# Side-chain chemistry of a minibinder against a Microvirga TonB-like protein

An exposed strand edge needs backbone hydrogen-bond partners, while a neighbouring helix bearing both hydrophobic and polar groups needs matching side chains. This site on a TonB-like protein from Microvirga posed both problems for a 71-residue minibinder. All structures and outcomes here were computed, and none was tested experimentally.

Target sequence: MKQLAFGLTAVLLASTAAVAQQAPVGPPVNTLQEMGTALWSCWTPPPDTQNFQVTIRFSLKRSGEVLGKPMITYSTFNGTDEEQRIIMDRILASLDACTPVNLTPALGGAVAGRMLIMTFTSPSTKA

Starting binder: MKTIKVLMIGVKKDGKKEVLGEDEFEVESEELDKIFKKFNKKLQKEQDKLIKKYAKDKNYDQYIFFFFDDN

Co-folded model of the target and the binder:
């Protein structure tokens, strides 16, 4: 009864709604350098950024979506635990905002499952 | 030996971002998991080297380093 109605009309409407969440972010990227540029383009520094370093490790699917759960592998911060949490949350939100990356099919096949490391740093000793 | 590629990005105070350079370095294959699993002095040394090489003026507030294997 209900399954036949899905095949004719409802499938088109449901398909458009379901597909909308998978739109890649930004223009197509063809090289690792372009992929890296796309991945960090959404980073917006917190207003009072000082003396921090945060490293995240993640992988991408062939589709440009994040594969699994990103991990924070290193963090230092000269401030409160709450301030450190805010910075780490913004870094993870930046990754979410710039994924799925618009990988070409060839680049997607080449990078799928490979380990990626991004380090965000505000060095205190450099002027 | 495995090749690690790195992109270096400078972030200005106003949030503007510039690609400062690209480089690569080699690590032993058994070191690869250690490098990507936790803080590693090799990565820190490469970051410091790149800052000296590409950050000639003092107008960057932050750097972003993107490391990936080239296998």
């Amino acid at each position: 009864m209900k399954q036949l109605a899905f095949g004719l009309t409802a499938v088109l409407l449901a398909s458009t709604a379901a597909v909308a969440q998978q739109a890649p972010v930004g223009p197509p990227v063809n090289t690792l350098q372009e992929m890296g540029t796309a991945l960090w383009s959404c980073w917006t520094p917190p207003p009072d950024t000082q003396n921090f370093q945060v490293t995240i490790r993640f992988s991408l699917k062939r589709s440009g979506e994040v594969l699994g759960k990103p991990m924070i592998t290193y963090s230092t911060f000269n401030g409160t635990d709450e301030e450190q949490r805010i910075i780490m949350d913004r870094i993870l939100a930046s990754l979410d905002a710039c994924t799925p990356v618009n990988l070409t099919p060839a680049l997607g096949g080449a990078v799928a499952g490979r380990m990626l490391i991004m380090t965000f740093t505000s060095p205190s000793t450099k002027a | 030996m495995k090749t690690i590629k790195v992109l270096m990005i400078g972030v200005k105070k106003d949030g503007k971002k510039e690609v400062l350079g690209e480089d690569e370095f080699e690590v032993e294959s058994e070191e690869l998991d250690k490098i990507f699993k936790k803080f590693n002095k090799k990565l820190q040394k490469e970051q410091d080297k790149l800052i000296k090489k590409y950050a000639k003026d003092k107008n960057y507030d932050q750097y972003i380093f993107f490391f990936f294997d080239d296998n």

The binder's third strand initially paired with target Ile117, Thr119 and Thr121, and its first two strands lay against the target helix bearing Gln33 and Trp40. Each trial mutated the incumbent, the best binder so far, and mutations were carried forward only when predicted binding improved.

## Trial 1: Phe36Tyr/Lys37Glu/Asp69Glu

The Phe36Tyr/Lys37Glu/Asp69Glu variant was predicted to bind more tightly than the starting design and became the incumbent. In the binder's first helix, Tyr36 kept the ring packing against target Met115 and Ile117 and added a backbone hydrogen bond to target Arg57. Binder residue 37 remained marginal, and Glu69 lost the aspartate's salt bridge to target Arg114. No mutation could be credited individually.

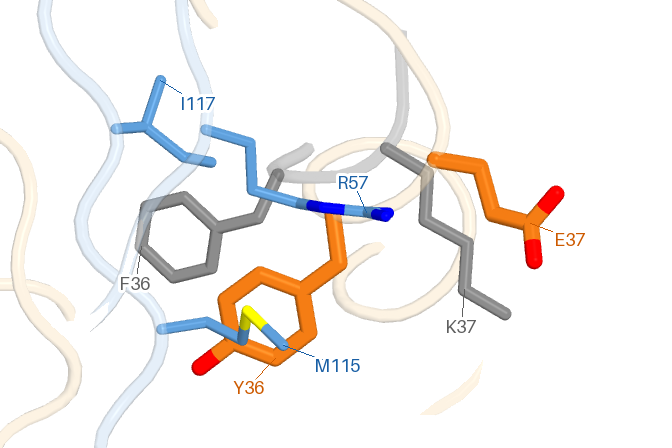
Phe36Tyr/Lys37Glu near target Arg57, Met115 and Ile117, with old side chains gray, new ones orange and target residues blue. Dashes in these pictures mark polar contacts in a single prediction; the description keeps to bonds found in a majority of the models.

## Trial 2: Lys17Gln/Phe39Ala/Phe65Tyr

The affinity of Lys17Gln/Phe39Ala/Phe65Tyr was estimated to be lower than the incumbent's. In the second strand, binder Gln17 hydrogen-bonded to the target Trp40 backbone but lost lysine's contacts with target Trp43. Binder Ala39 no longer reached target Thr55, while Tyr65 preserved strand pairing. The shorter side chains may have covered too little surface.

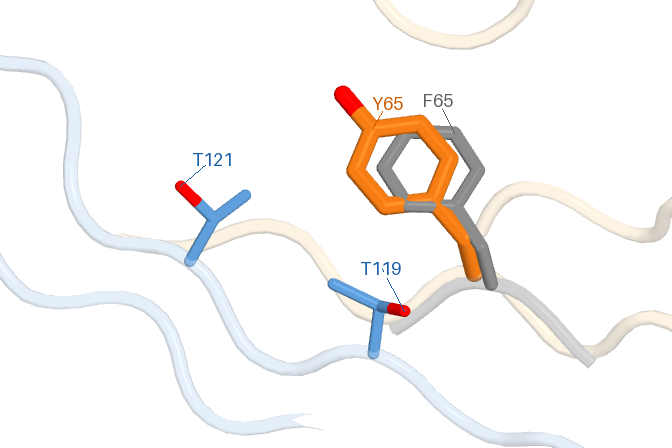
Phe65Tyr beside target Thr119 and Thr121.

## Trial 3: Gln62Tyr

Gln62Tyr was expected to bind about as tightly as the incumbent. This third-strand residue still lay against target Trp43, Pro45, Phe52 and Ser122, but exchanged a hydrogen bond to Trp43 for one to the target Pro46 backbone, apparently an even trade.

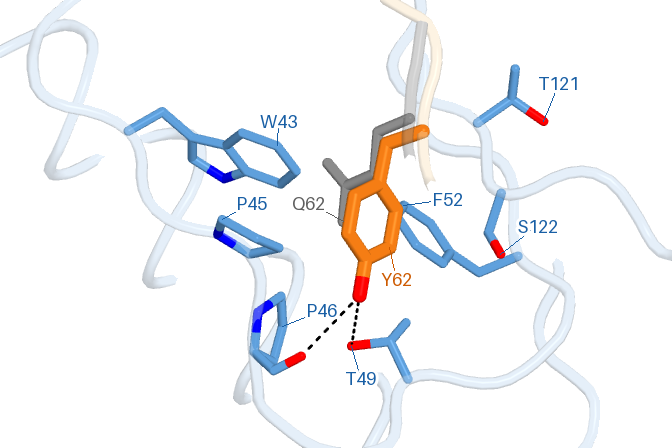
Gln62Tyr among target Trp43, Pro45, Pro46, Phe52 and Ser122.

## Trial 4: Tyr36Val/Ile64Gln

As modelled, Tyr36Val/Ile64Gln seemed to bind about as strongly as the incumbent. Valine gave up tyrosine's contacts with target Arg57, Met115 and Ile117, and the third-strand glutamine kept target Trp40 but lost Trp43 and Phe120. Binder Leu32 gained contacts with target Arg57 and Met115, which may have compensated.

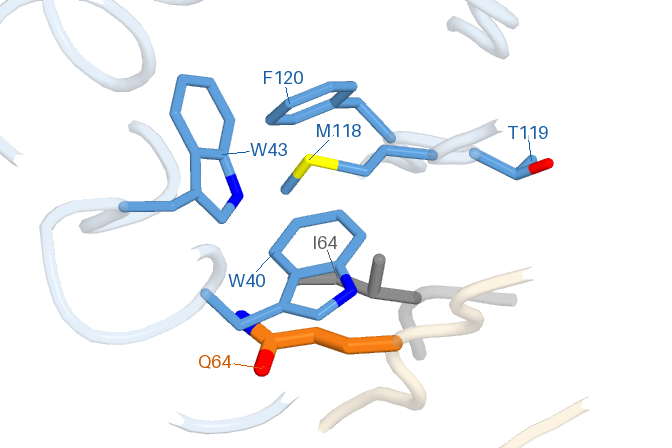
Ile64Gln near target Trp40, Trp43, Met118 and Phe120.

## Trial 5: Glu28Ser/Gln47Met

Glu28Ser/Gln47Met was predicted to bind about as well as the incumbent. Binder loop position 28 made no lasting contact in either form. In the second helix, Met47 still touched target Thr119 but lacked glutamine's hydrogen bond to it, suggesting that this bond was dispensable.

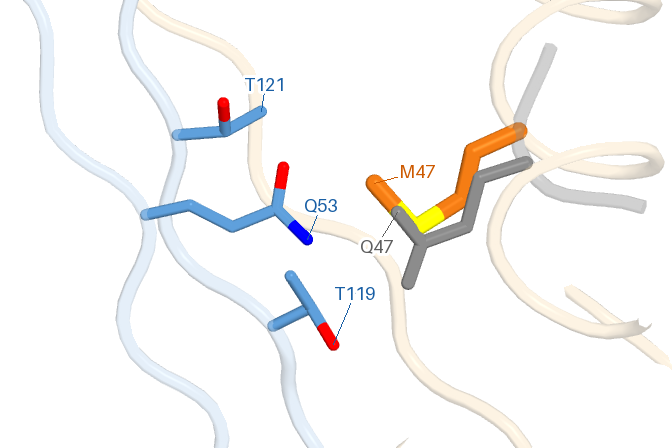
Gln47Met near target Gln53, Thr119 and Thr121.

## Trial 6: Phe39Tyr/Gln47Ser/Phe68Asn

The estimated affinity of Phe39Tyr/Gln47Ser/Phe68Asn fell below the incumbent's. In the third strand, binder Phe68 had covered target Leu32, Val111, Arg114 and Leu116, whereas the small, polar asparagine reached only Leu32. Binder Ser47 lost target Thr119, and binder Tyr39 lost target Thr55. Reduced packing was a plausible cause, though it could not be traced to one position.

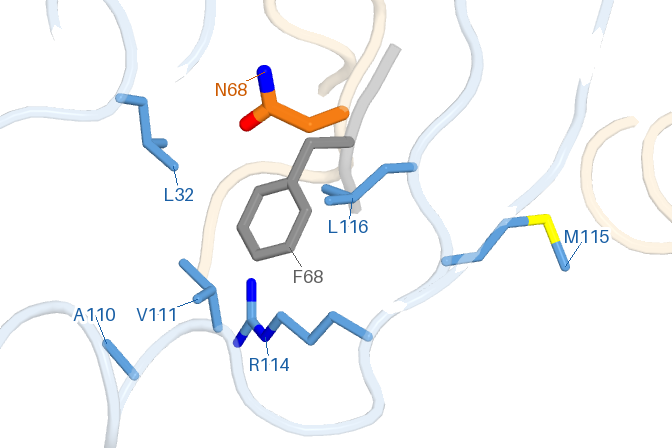
Phe68Asn among target Leu32, Val111, Arg114 and Leu116.

## Trial 7: Val19Asn

Val19Asn was expected to bind roughly as tightly as the incumbent. This second-strand position swapped packing against target Gln33 for a hydrogen bond to target Thr37, which perhaps only repaid the lost contact and the cost of desolvating an amide.

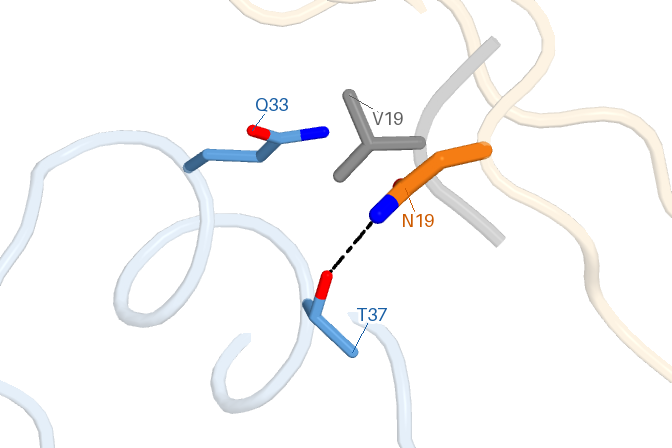
Val19Asn beside target Gln33 and Thr37.

## Trial 8: Leu7Gln

In the prediction, Leu7Gln appeared to bind more strongly than the incumbent, and it was carried forward. The first-strand leucine had rested against target Gln33, whereas glutamine hydrogen-bonded to target Trp40, which binder Val19 now also touched. An amide probably suited this partly polar helix face, enough to outweigh the contacts lost by binder Tyr36.

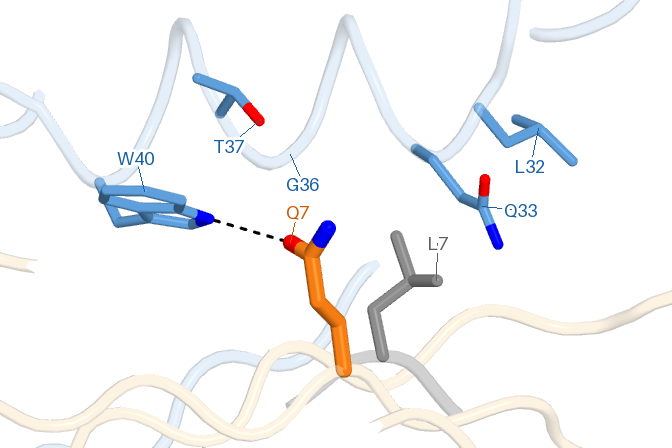
Leu7Gln facing target Gln33, Thr37 and Trp40.

## Trial 9: Ile9Ala/Gln47Met

Ile9Ala/Gln47Met was predicted to bind more tightly than the incumbent and replaced it. Binder Ala9 still touched target Trp40, and its strand neighbour Gln7 gained hydrogen bonds to target Thr37 and the backbones of target Gln33 and Thr37. Binder Met47 kept its packing but gave up hydrogen bonds to target Gln53 and Thr119. Since Gln47Met had brought no evident gain in trial 5, alanine may have helped by making room for Gln7, but it was never tested alone.

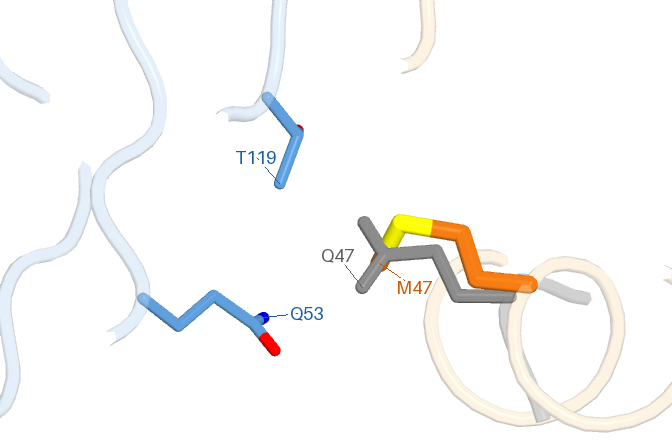
Gln47Met beside target Gln53 and Thr119.

## Trial 10: Gln7Glu/Lys17Phe

The affinity of Gln7Glu/Lys17Phe was estimated to be far lower than the incumbent's. Both residues still touched the target, but binder position 7 lost its hydrogen bonds to target Gln33, Thr37 and Trp40, and position 17 lost those to the target Ser41 and Trp43 backbones. Neither a carboxylate nor a phenyl ring can donate a hydrogen bond to a backbone carbonyl, which may explain the drop.

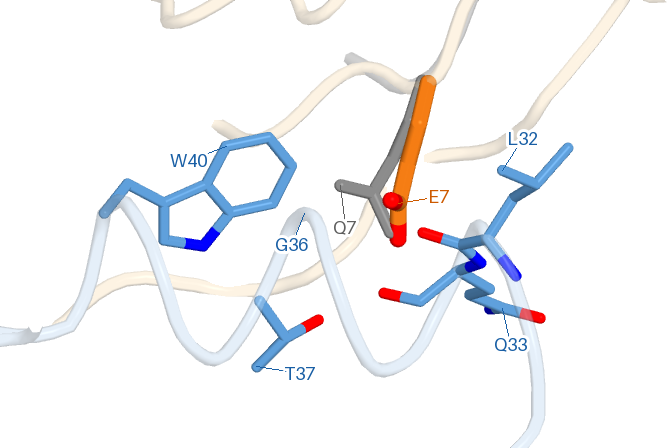
Gln7Glu facing target Gln33, Thr37 and Trp40.

## Trial 11: Tyr36Gly/Glu37Asp

Tyr36Gly/Glu37Asp was expected to bind about as tightly as the incumbent. Binder Tyr36 had by then regained its contacts with target Arg57, Met115 and Ile117, and neither new residue engaged the target steadily. Binder Leu32 and Ile35 met target Met115 and Thr73, respectively, again suggesting that nearby residues could stand in.

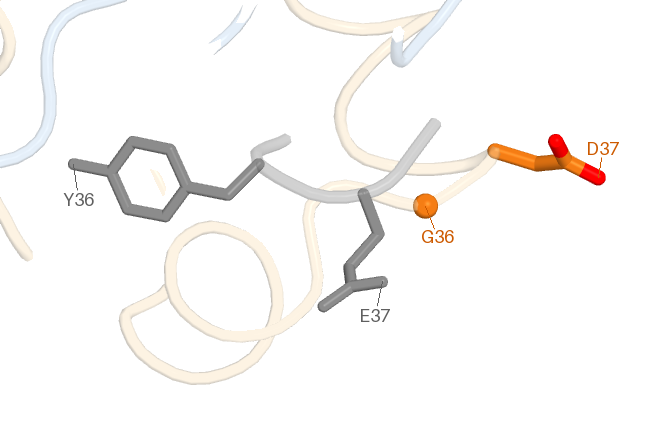
Tyr36Gly/Glu37Asp, with the old binder superposed on the new pose and no target residue near enough to draw.

## Trial 12: Tyr63Asn

As modelled, Tyr63Asn seemed to bind less strongly than the incumbent. Backbone pairing with target Thr121 survived, but the ring's packing against target Thr121 and Pro123 disappeared, as did the contacts of binder Tyr36. Pairing alone was apparently not all that this third-strand position contributed.

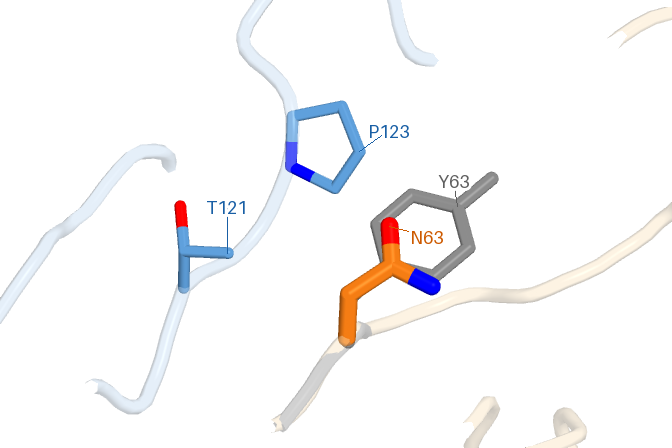
Tyr63Asn beside target Thr121 and Pro123.

## Trial 13: Lys5Ser

Lys5Ser was predicted to bind more tightly than the incumbent and was retained. The first-strand lysine had only grazed target Gln33, and serine made no persistent contact, so local contacts did not explain the gain. Elsewhere, binder Glu37 formed a salt bridge with target Arg57, possibly an indirect effect.

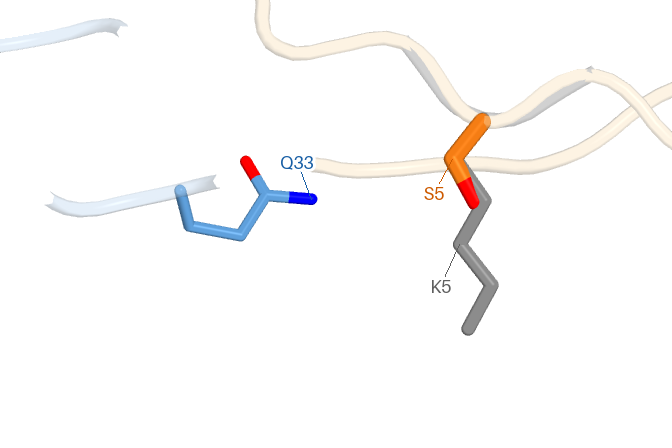
Lys5Ser near target Gln33.

## Trial 14: Lys38Glu/Gln62Asn/Ile64Gln

The estimated affinity of Lys38Glu/Gln62Asn/Ile64Gln was far below the incumbent's. Binder Asn62 left target Trp43, Pro45 and Phe52 for Thr121 and Pro123, binder Gln64 kept only target Trp40, and Glu38 in a binder loop made no stable contact. The binder shifted, and its Gln7 lost hydrogen bonds to target Thr37 and Trp40. Positions 62 and 64 had tolerated changes in separate trials, so releasing target Trp43 from both at once may have removed an anchor.

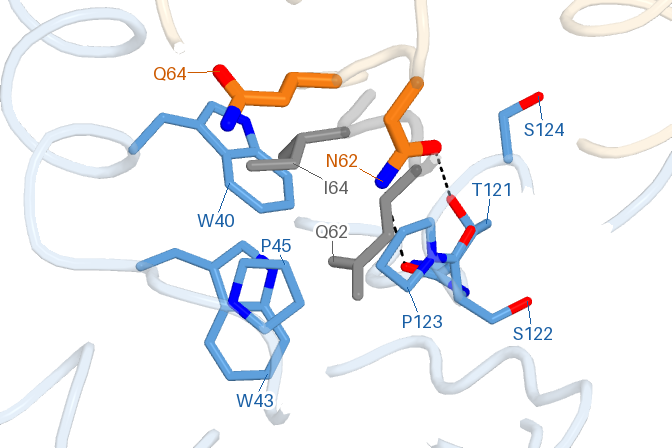
Gln62Asn/Ile64Gln near target Trp40, Trp43, Pro45, Thr121 and Pro123.

## Trial 15: Phe39His

Phe39His was expected to bind about as tightly as the incumbent. Either ring at this loop position lay against target Tyr74, suggesting that the contact tolerated added polarity.

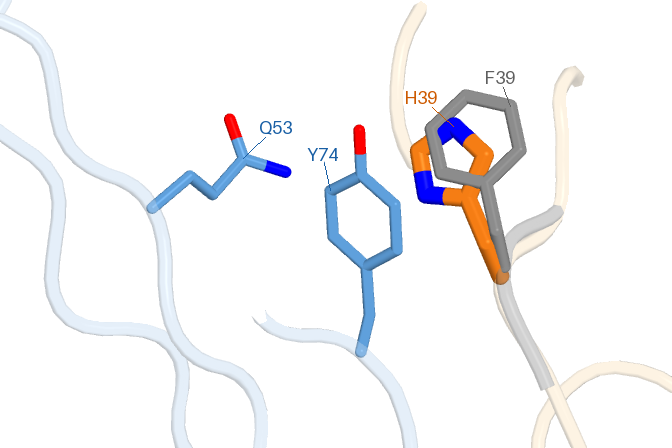
Phe39His near target Gln53 and Tyr74.

## Trial 16: Val19Phe

In the prediction, Val19Phe appeared to bind less strongly than the incumbent. The ring met target Gln33 instead of Trp40, and binder Gln7 lost its hydrogen bonds to target Thr37 and Trp40. The extra bulk probably displaced that glutamine on the adjacent strand.

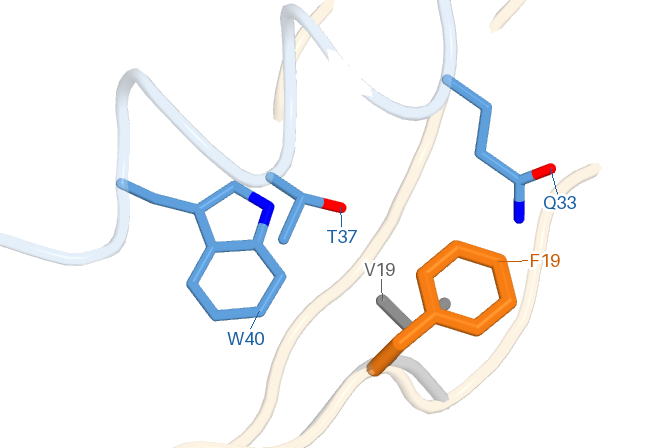
Val19Phe facing target Gln33, Thr37 and Trp40.

## Trial 17: Phe65Arg

Phe65Arg was predicted to bind about as well as the incumbent. Arginine kept the backbone pairing with target Thr119 and replaced the ring's packing with a hydrogen bond to target Thr121, plausibly a fair exchange over these hydroxyl-bearing residues.

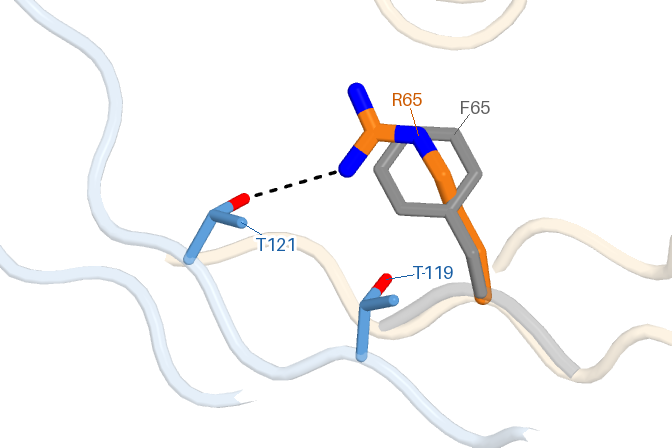
Phe65Arg beside target Thr119 and Thr121.

## The final design

The best design, from trial 13, carried Lys5Ser/Leu7Gln/Ile9Ala/Phe36Tyr/Lys37Glu/Gln47Met/Asp69Glu. It was predicted to bind far more tightly than the starting design, and its interface was modelled with confidence.

Final binder: MKTISVQMAGVKKDGKKEVLGEDEFEVESEELDKIYEKFNKKLQKEMDKLIKKYAKDKNYDQYIFFFFEDN

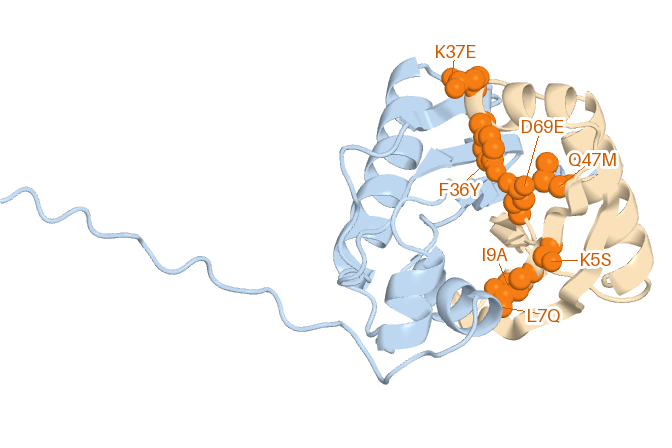
The final complex, with the target pale blue, the binder pale orange and side chains that differ from the start as orange spheres.

## What this target wants from a binder

The predictions favored a strand paired with the target's edge through binder positions 63, 65 and 67. Along it, binder Tyr63 offered a ring, Gln62 and Ile64 held the target Trp43 region, and Phe66 and Phe68 covered hydrophobic surface, although positions 66 and 67 were never varied. Against the target helix, they favored hydrogen-bond donors, namely binder Gln7 and Lys17, with compact neighbours at 9 and 19. Serine was preferred to lysine at binder position 5 for unclear reasons, while positions 36, 39 and 65 accepted some variety.

The changes to avoid, several of them seen only in combination, were an acid at binder position 7, loss of lysine at 17, a bulky ring at 19, asparagine in place of the rings at 63 or 68, and simultaneous loss of packing at 62 and 64.